A helical surface that mixes greasy side chains with charged and polar ones poses a chemical problem: a binder must cover the nonpolar patches while replacing the water it strips from the polar groups. Here that surface belonged to a bacterial four helix bundle protein, and the binder was a nanobody. All structures and binding outcomes below were predicted by computer, and none was measured in an experiment.

Target sequence: MHNLRKLDVYAKELEVVGEVYKLTKGFPKEELFGLTSQLRRAVTSVVLNIAEGSGCGSDKEFLKFLSCALRSKHEVTACLGIALKLGYTNKETIKKLESNLEEISSMIIGLGRSLRKKV

Starting nanobody, numbered sequentially rather than by an antibody scheme: EVQLQASGGGLVQAGGSLRLSCAASGSFLDVLRMAWYRQSPGKERELVAKSMQGATDIADSVKGRFTISNDAAKNTVDLQMNSLKPEDTAVYYCNARVLVDRGGKVVLETVWGQGTQVTVSS

Here is the predicted structure of the unmutated complex.
């Protein structure tokens, strides 16, 4: 069960990464080293932390990586909010992206809860 | 497709220094992690150092002697090896995790370089 959930959250996060790269192609070129870079870094940090944590031999270390992944997801949400305020995107365009991010948050939290129960 | 080219190995006396360099080339969206591994005779391949989105991690066995640095514009990672010891003798491999677009799908791929021999004589 837990291995399937790890696979699902990893696959879903890669879909979100692709969506963010597509979305940010439409951002002003002035943001290339600003908001575009920050958003892309945050969204890829989520998938990297999940991958690094799943490869470590310790549940305690995995929990640390999951915490980092969740913080990075909150940064993605914040950058999307900035993009909305600046008019770079709109709520309809990012509706599915935001829904997927909430589901990913739930999967990370659920996995962390499961790992803590095994102590 | 994505290729890693490593250089800078060779023979050096104990206490000496070497700098290894690794460059990523090919078609990719981004290079997310670059790392150096090494494999000594009779041992398993081990992580020496990694650079991931500005964060670095150095193995305890070489901490204080080795440093890792990257140049994002050139997609290169360097390993500066100081105060070398005979036990550092190994084949050193660079490794990367690369974000790639495969037919409209984004995937994370792991790529290995060919390895470079480092020999530290006593």

At the start, the binder's R33 (CDR1), K50 (CDR2) and R97 (CDR3) formed salt bridges with target E52, while its L32, M52 and Q53 lay against target L48. Every change below is in the binder.

## Trial 1

L32P, Q53N and R97G together left predicted binding essentially unchanged, and the starting design was kept. In CDR1, proline covered target T44 and L48 as leucine had. The shorter N53 still hydrogen-bonded to target R41 and T44 but left L48. Binder positions 97 and 33 both lost their salt bridges to E52. New packing by binder D30, L99 and L108 may have compensated.

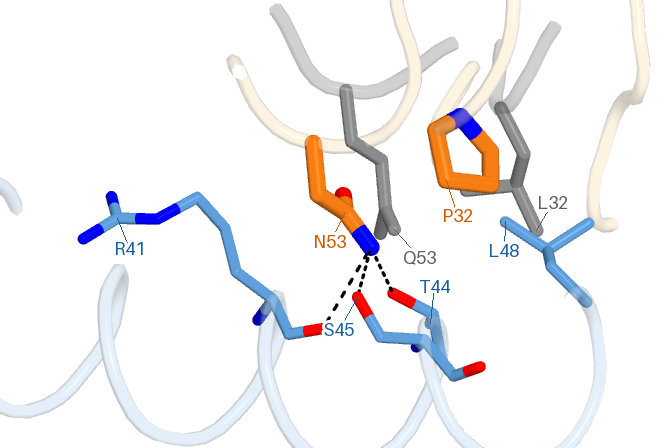
Q53N and L32P beside target R41, T44, S45 and L48, with old side chains gray, new ones orange and target residues blue. Throughout, dashed lines are the polar contacts of just the one model drawn; the text counts only contacts that most of the models share.

## Trial 2

With Q53N and R97W, the design ranked lower than the start. Tryptophan lay against target L48, A51 and E52 but could not pair with the glutamate's charge. N53 hydrogen-bonded to target S45, giving up glutamine's bonds to R41 and T44. The added nonpolar contact apparently did not repay these polar losses.

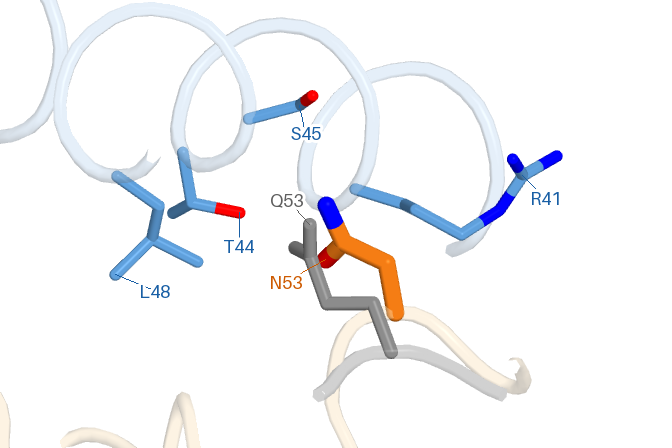
Q53N with target R41, T44, S45 and L48.

## Trial 3

D30G and L32R, both in CDR1, greatly reduced predicted binding, and no reliable complex emerged. Glycine removed the side chain that had hydrogen-bonded to target Y21, and arginine put a charge where leucine had covered T44 and L48. Burying an unpaired charge is costly, though either change could have been responsible.

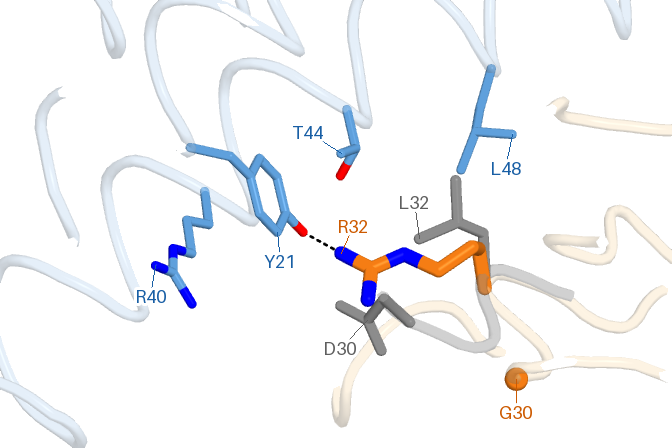
L32R and D30G with target Y21, R40, T44 and L48.

## Trial 4

K50R and D101W improved predicted binding, and this became the best design so far. R50 kept the salt bridge to target E52, using a broader charged group that offers more hydrogen bond donors. In CDR3, D101 had made no lasting contact, whereas tryptophan rested against target K22; an aromatic ring suits lysine's long aliphatic stem. Binder R33 and R97 also gained contact with L48, while D30 lost its bond to Y21. Neither change was tested alone.

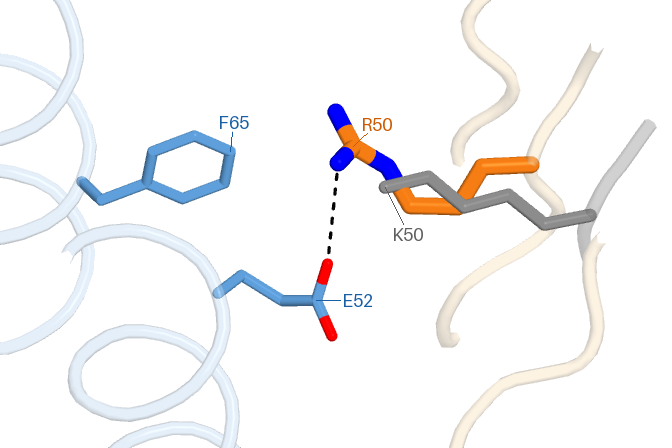
K50R with target E52 and F65.

## Trial 5

The variant carrying L32W and R50L ranked far lower than the trial 4 design, and its placement on the target was uncertain. Tryptophan may have been too bulky for leucine's place against target T44 and L48, and L50 could not supply a salt bridge to E52.

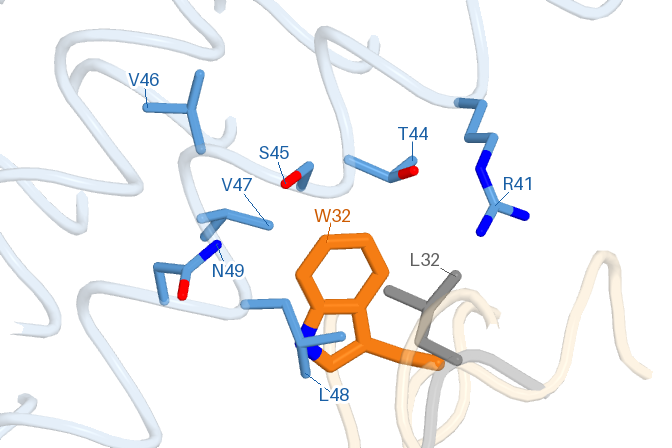
L32W laid onto the earlier design's pose, among target R41, T44, S45, V47 and L48.

## Trial 6

Pairing L32F with R97K sharply reduced predicted binding and left no dependable pose. Both changes look conservative, but phenylalanine is larger and stiffer than leucine. Lysine keeps the charge without the flat end of arginine, a residue that had lain against target L48 and A51 while bridging to E52. Shape may have mattered at either position.

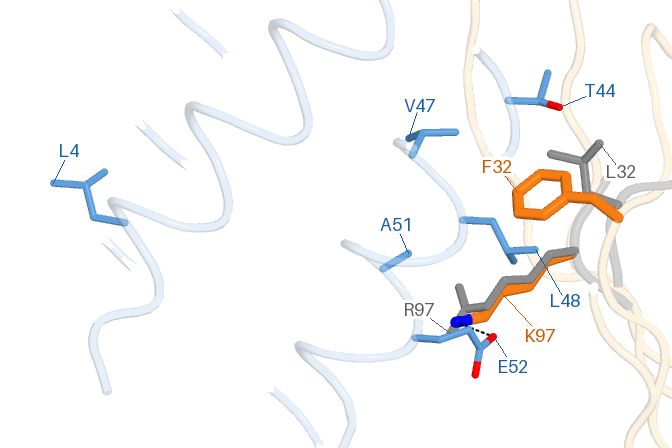
R97K and L32F with target T44, L48, A51 and E52.

## Trial 7

Q53V with L99P ranked much lower, with no convincing bound arrangement. Valine's side chain cannot make the hydrogen bonds that glutamine had offered the target's polar stretch around T44 and S45. Proline replaced a leucine that had covered target V17 and Y21, and it may also have distorted CDR3.

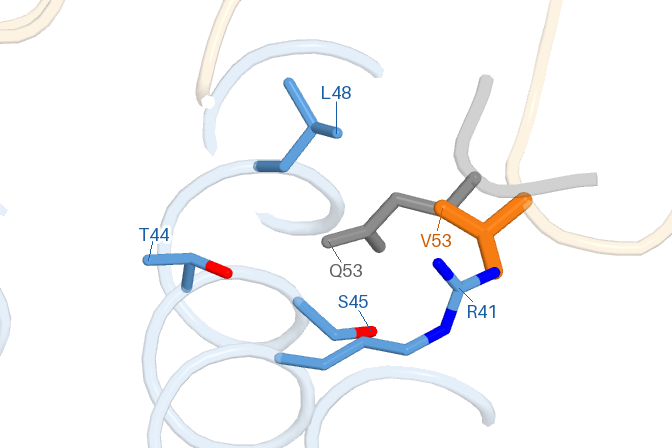
Q53V laid onto the earlier design's pose, near target R41, T44, S45 and L48.

## Trial 8

After R50S and R97Y, predicted binding was strongly reduced and the binder could not be placed reliably. Both arginines had formed salt bridges with target E52. Serine and tyrosine can donate hydrogen bonds but carry no positive charge, so the glutamate probably lost much of its support.

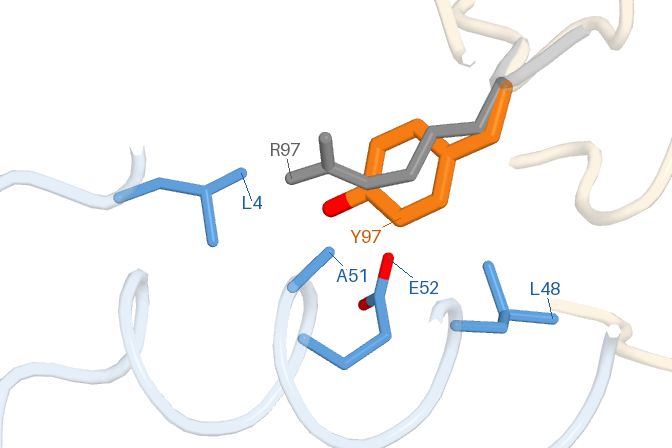
R97Y laid onto the earlier design's pose, near target L4, L48, A51 and E52.

## Trial 9

L32F and R33H produced a far lower ranking and no trustworthy complex. Histidine is shorter than arginine and mostly neutral, making it an unlikely substitute in the salt bridge to target E52. A large residue at binder position 32 had again accompanied a steep drop, though never as the only change.

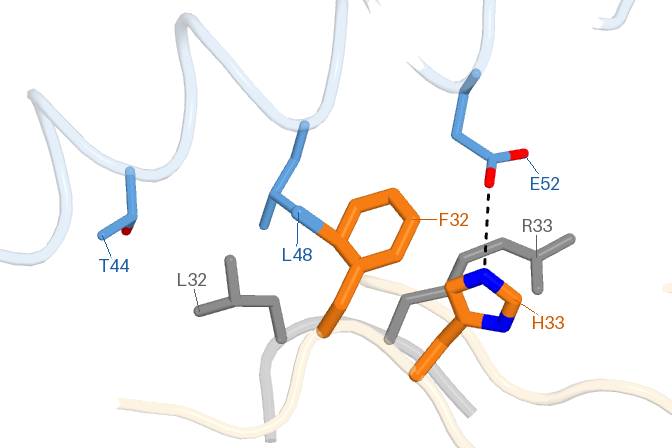
L32F and R33H with target T44, L48 and E52.

## Trial 10

Combining D30G, R97G and W101Y reduced predicted binding by a wide margin, leaving the pose unresolved. D30 had only grazed target Y21, but R97 had engaged L48, A51 and E52, and W101 had covered K22. Since R97G was tolerated in trial 1, its cost may depend on the accompanying changes. Adding glycines could also have loosened the loops.

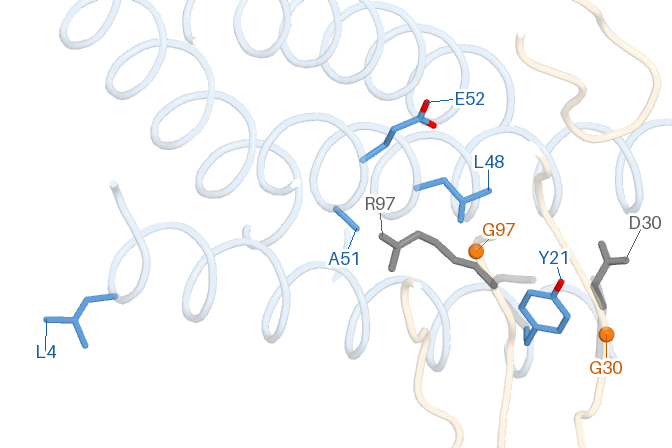
R97G and D30G with target Y21, L48, A51 and E52.

## Trial 11

R50K and Q53N ranked far lower than the best design so far. The restored lysine still bridged to target E52. N53 kept a hydrogen bond from its backbone to R41 and a bond to S45, but lost glutamine's bonds to T44 and the R41 backbone, along with its packing against L48. Glutamine's extra carbon seems useful for spanning this stretch, although the return to lysine may have contributed.

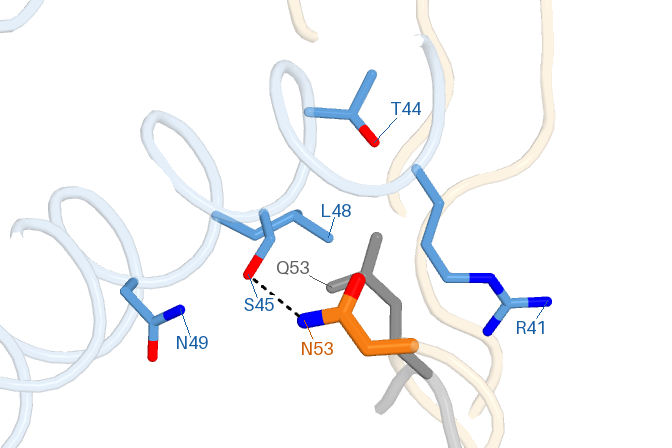
Q53N with target R41, T44, S45, L48 and N49.

## Trial 12

Predicted binding with L29Y, M52L and R97K was greatly reduced. Y29 still met target Y21, and L52 kept methionine's contacts with target L48 and E52. K97, however, only brushed those two residues and formed no salt bridge, so charge alone apparently did not reproduce arginine's fit. Binder W101 also left K22, and Q53 lost its bond to the R41 backbone.

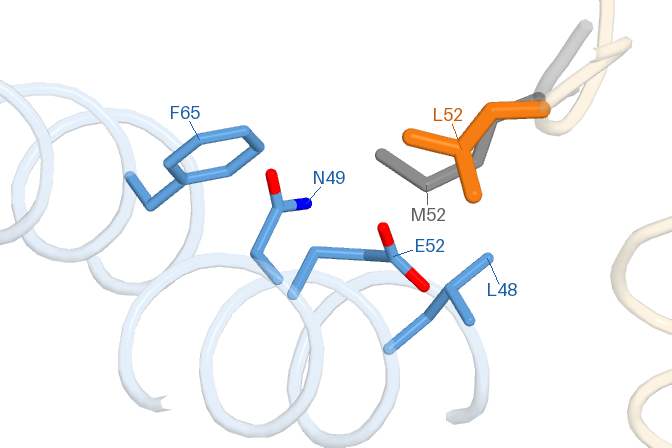
M52L with target L48, N49, E52 and F65.

## Trial 13

With L29I, T56L and I58Y, the design ranked higher, replacing the trial 4 design as the best so far. In CDR1, isoleucine lay against the ring of target Y21, as leucine had. The two CDR2 positions made no lasting target contact before or after. Binder R33 actually lost contact with L48, and Q53 its bond to S45, so the contacts do not explain the gain.

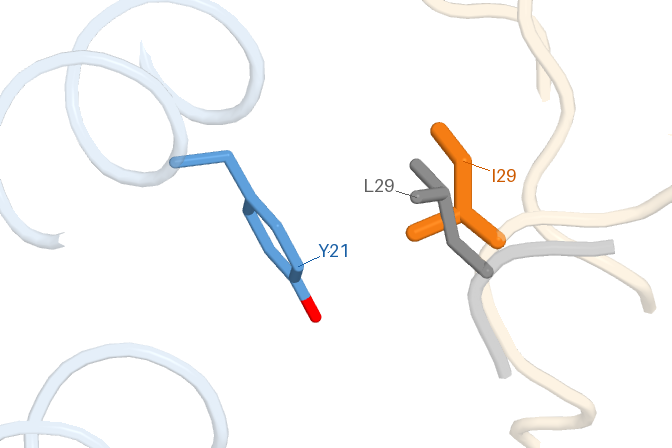
L29I with target Y21.

## Trial 14

R33Q and G54I heavily reduced predicted binding relative to the trial 13 design. I54 added a CDR2 contact with target R41, but neutral Q33 lost the salt bridge to E52 and only skimmed L48. Binder M52 came away from both of those residues, and R97 from L48. A gain at the edge seems not to have offset a loosened center.

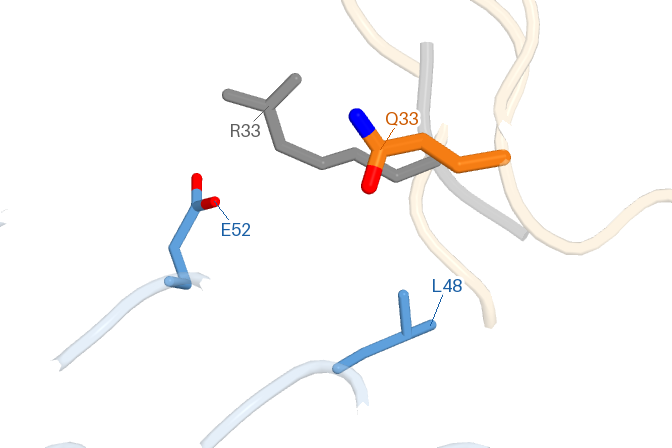
R33Q with target L48 and E52.

## Trial 15

L32P and D57S improved predicted binding, giving a new best design so far. Proline retained the contacts with target T44 and L48, and its compact ring may have steadied CDR1. S57 removed a negative charge from CDR2 but, like aspartate, had no lasting target contact. Binder L99 shifted from V17 and Y21 to T44, while Q53 lost its bond to T44. Which change helped remains unclear.

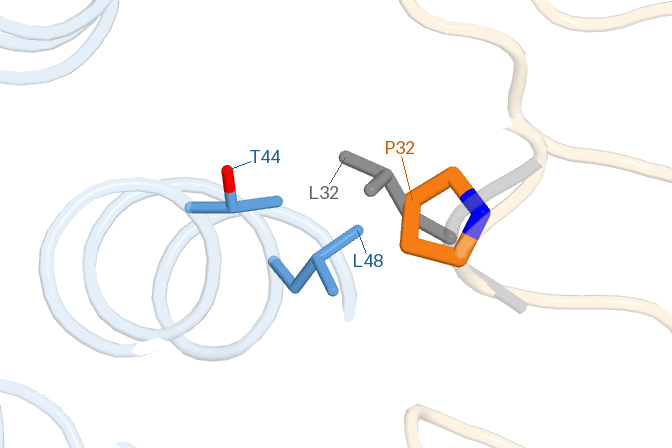
L32P with target T44 and L48.

## Trial 16

The M52G and L99I variant ranked far lower than the trial 15 design and had no well-defined pose. Glycine removed the side chain that had covered target L48 and E52, plausibly leaving a cavity. Isoleucine branches closer to the backbone than leucine and may have fitted differently against T44.

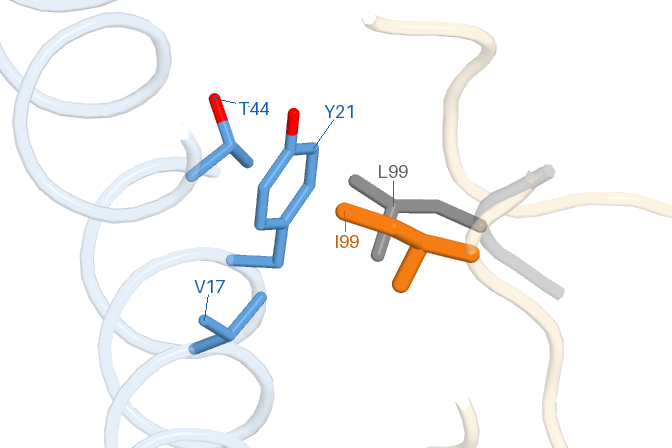
L99I with target V17, Y21 and T44.

## Trial 17

M52N together with L99T left predicted binding much reduced, again without a reliable complex. Both changes put shorter, polar side chains in place of nonpolar ones that had rested on target L48, E52 and T44. Poorer coverage is a plausible cause, though the two effects cannot be separated.

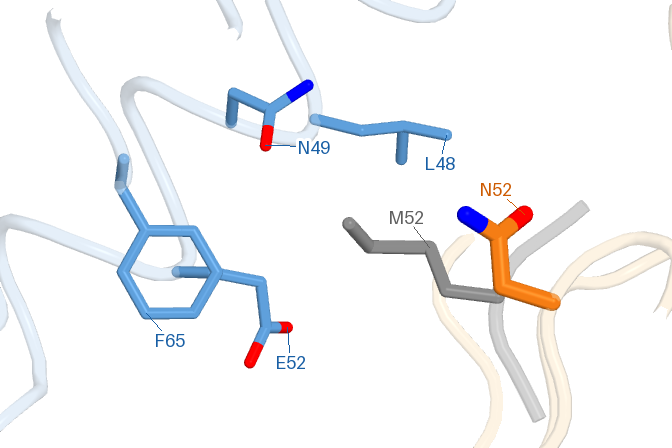
M52N laid onto the earlier design's pose, near target L48, N49, E52 and F65.

## What the predictions favor

The best design overall came from trial 15 and carried L29I, L32P, K50R, T56L, D57S, I58Y and D101W. It ranked far higher than the start, and its interface was predicted with confidence.

Final sequence: EVQLQASGGGLVQAGGSLRLSCAASGSFIDVPRMAWYRQSPGKERELVARSMQGALSYADSVKGRFTISNDAAKNTVDLQMNSLKPEDTAVYYCNARVLVWRGGKVVLETVWGQGTQVTVSS

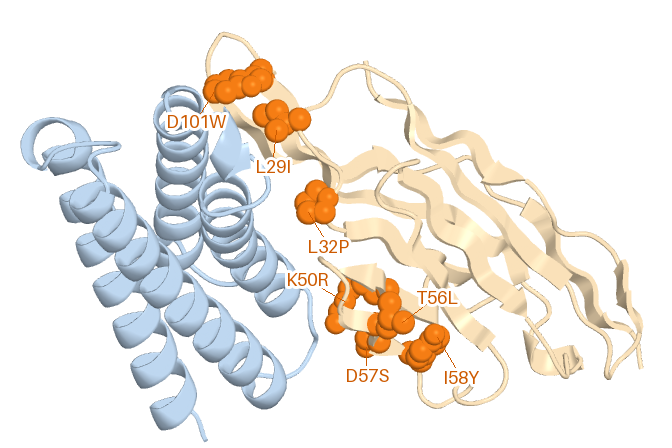
The whole final complex, with the target pale blue, the binder pale orange and side chains that differ from the start as orange spheres.

The predictions favor surrounding target E52 with positive charge, best supplied here by arginines at binder positions 33, 50 and 97. Neighboring target L48 suits nonpolar cover from a compact residue at binder position 32, methionine at 52 and leucine at 108. Glutamine at 53 combines packing against target S45 and L48 with hydrogen bonds to R41. Farther out, the favored binder has nonpolar side chains throughout: I29 on target Y21, L99 on T44, W101 on K22 and V106 on V17 and G18.

Because changes came in groups, the cautions are inferences. The predictions argue against large or charged residues at binder position 32, small or polar ones at 52, and trading away L99. They also generally disfavor shortening Q53 or replacing the arginines around target E52, even with lysine.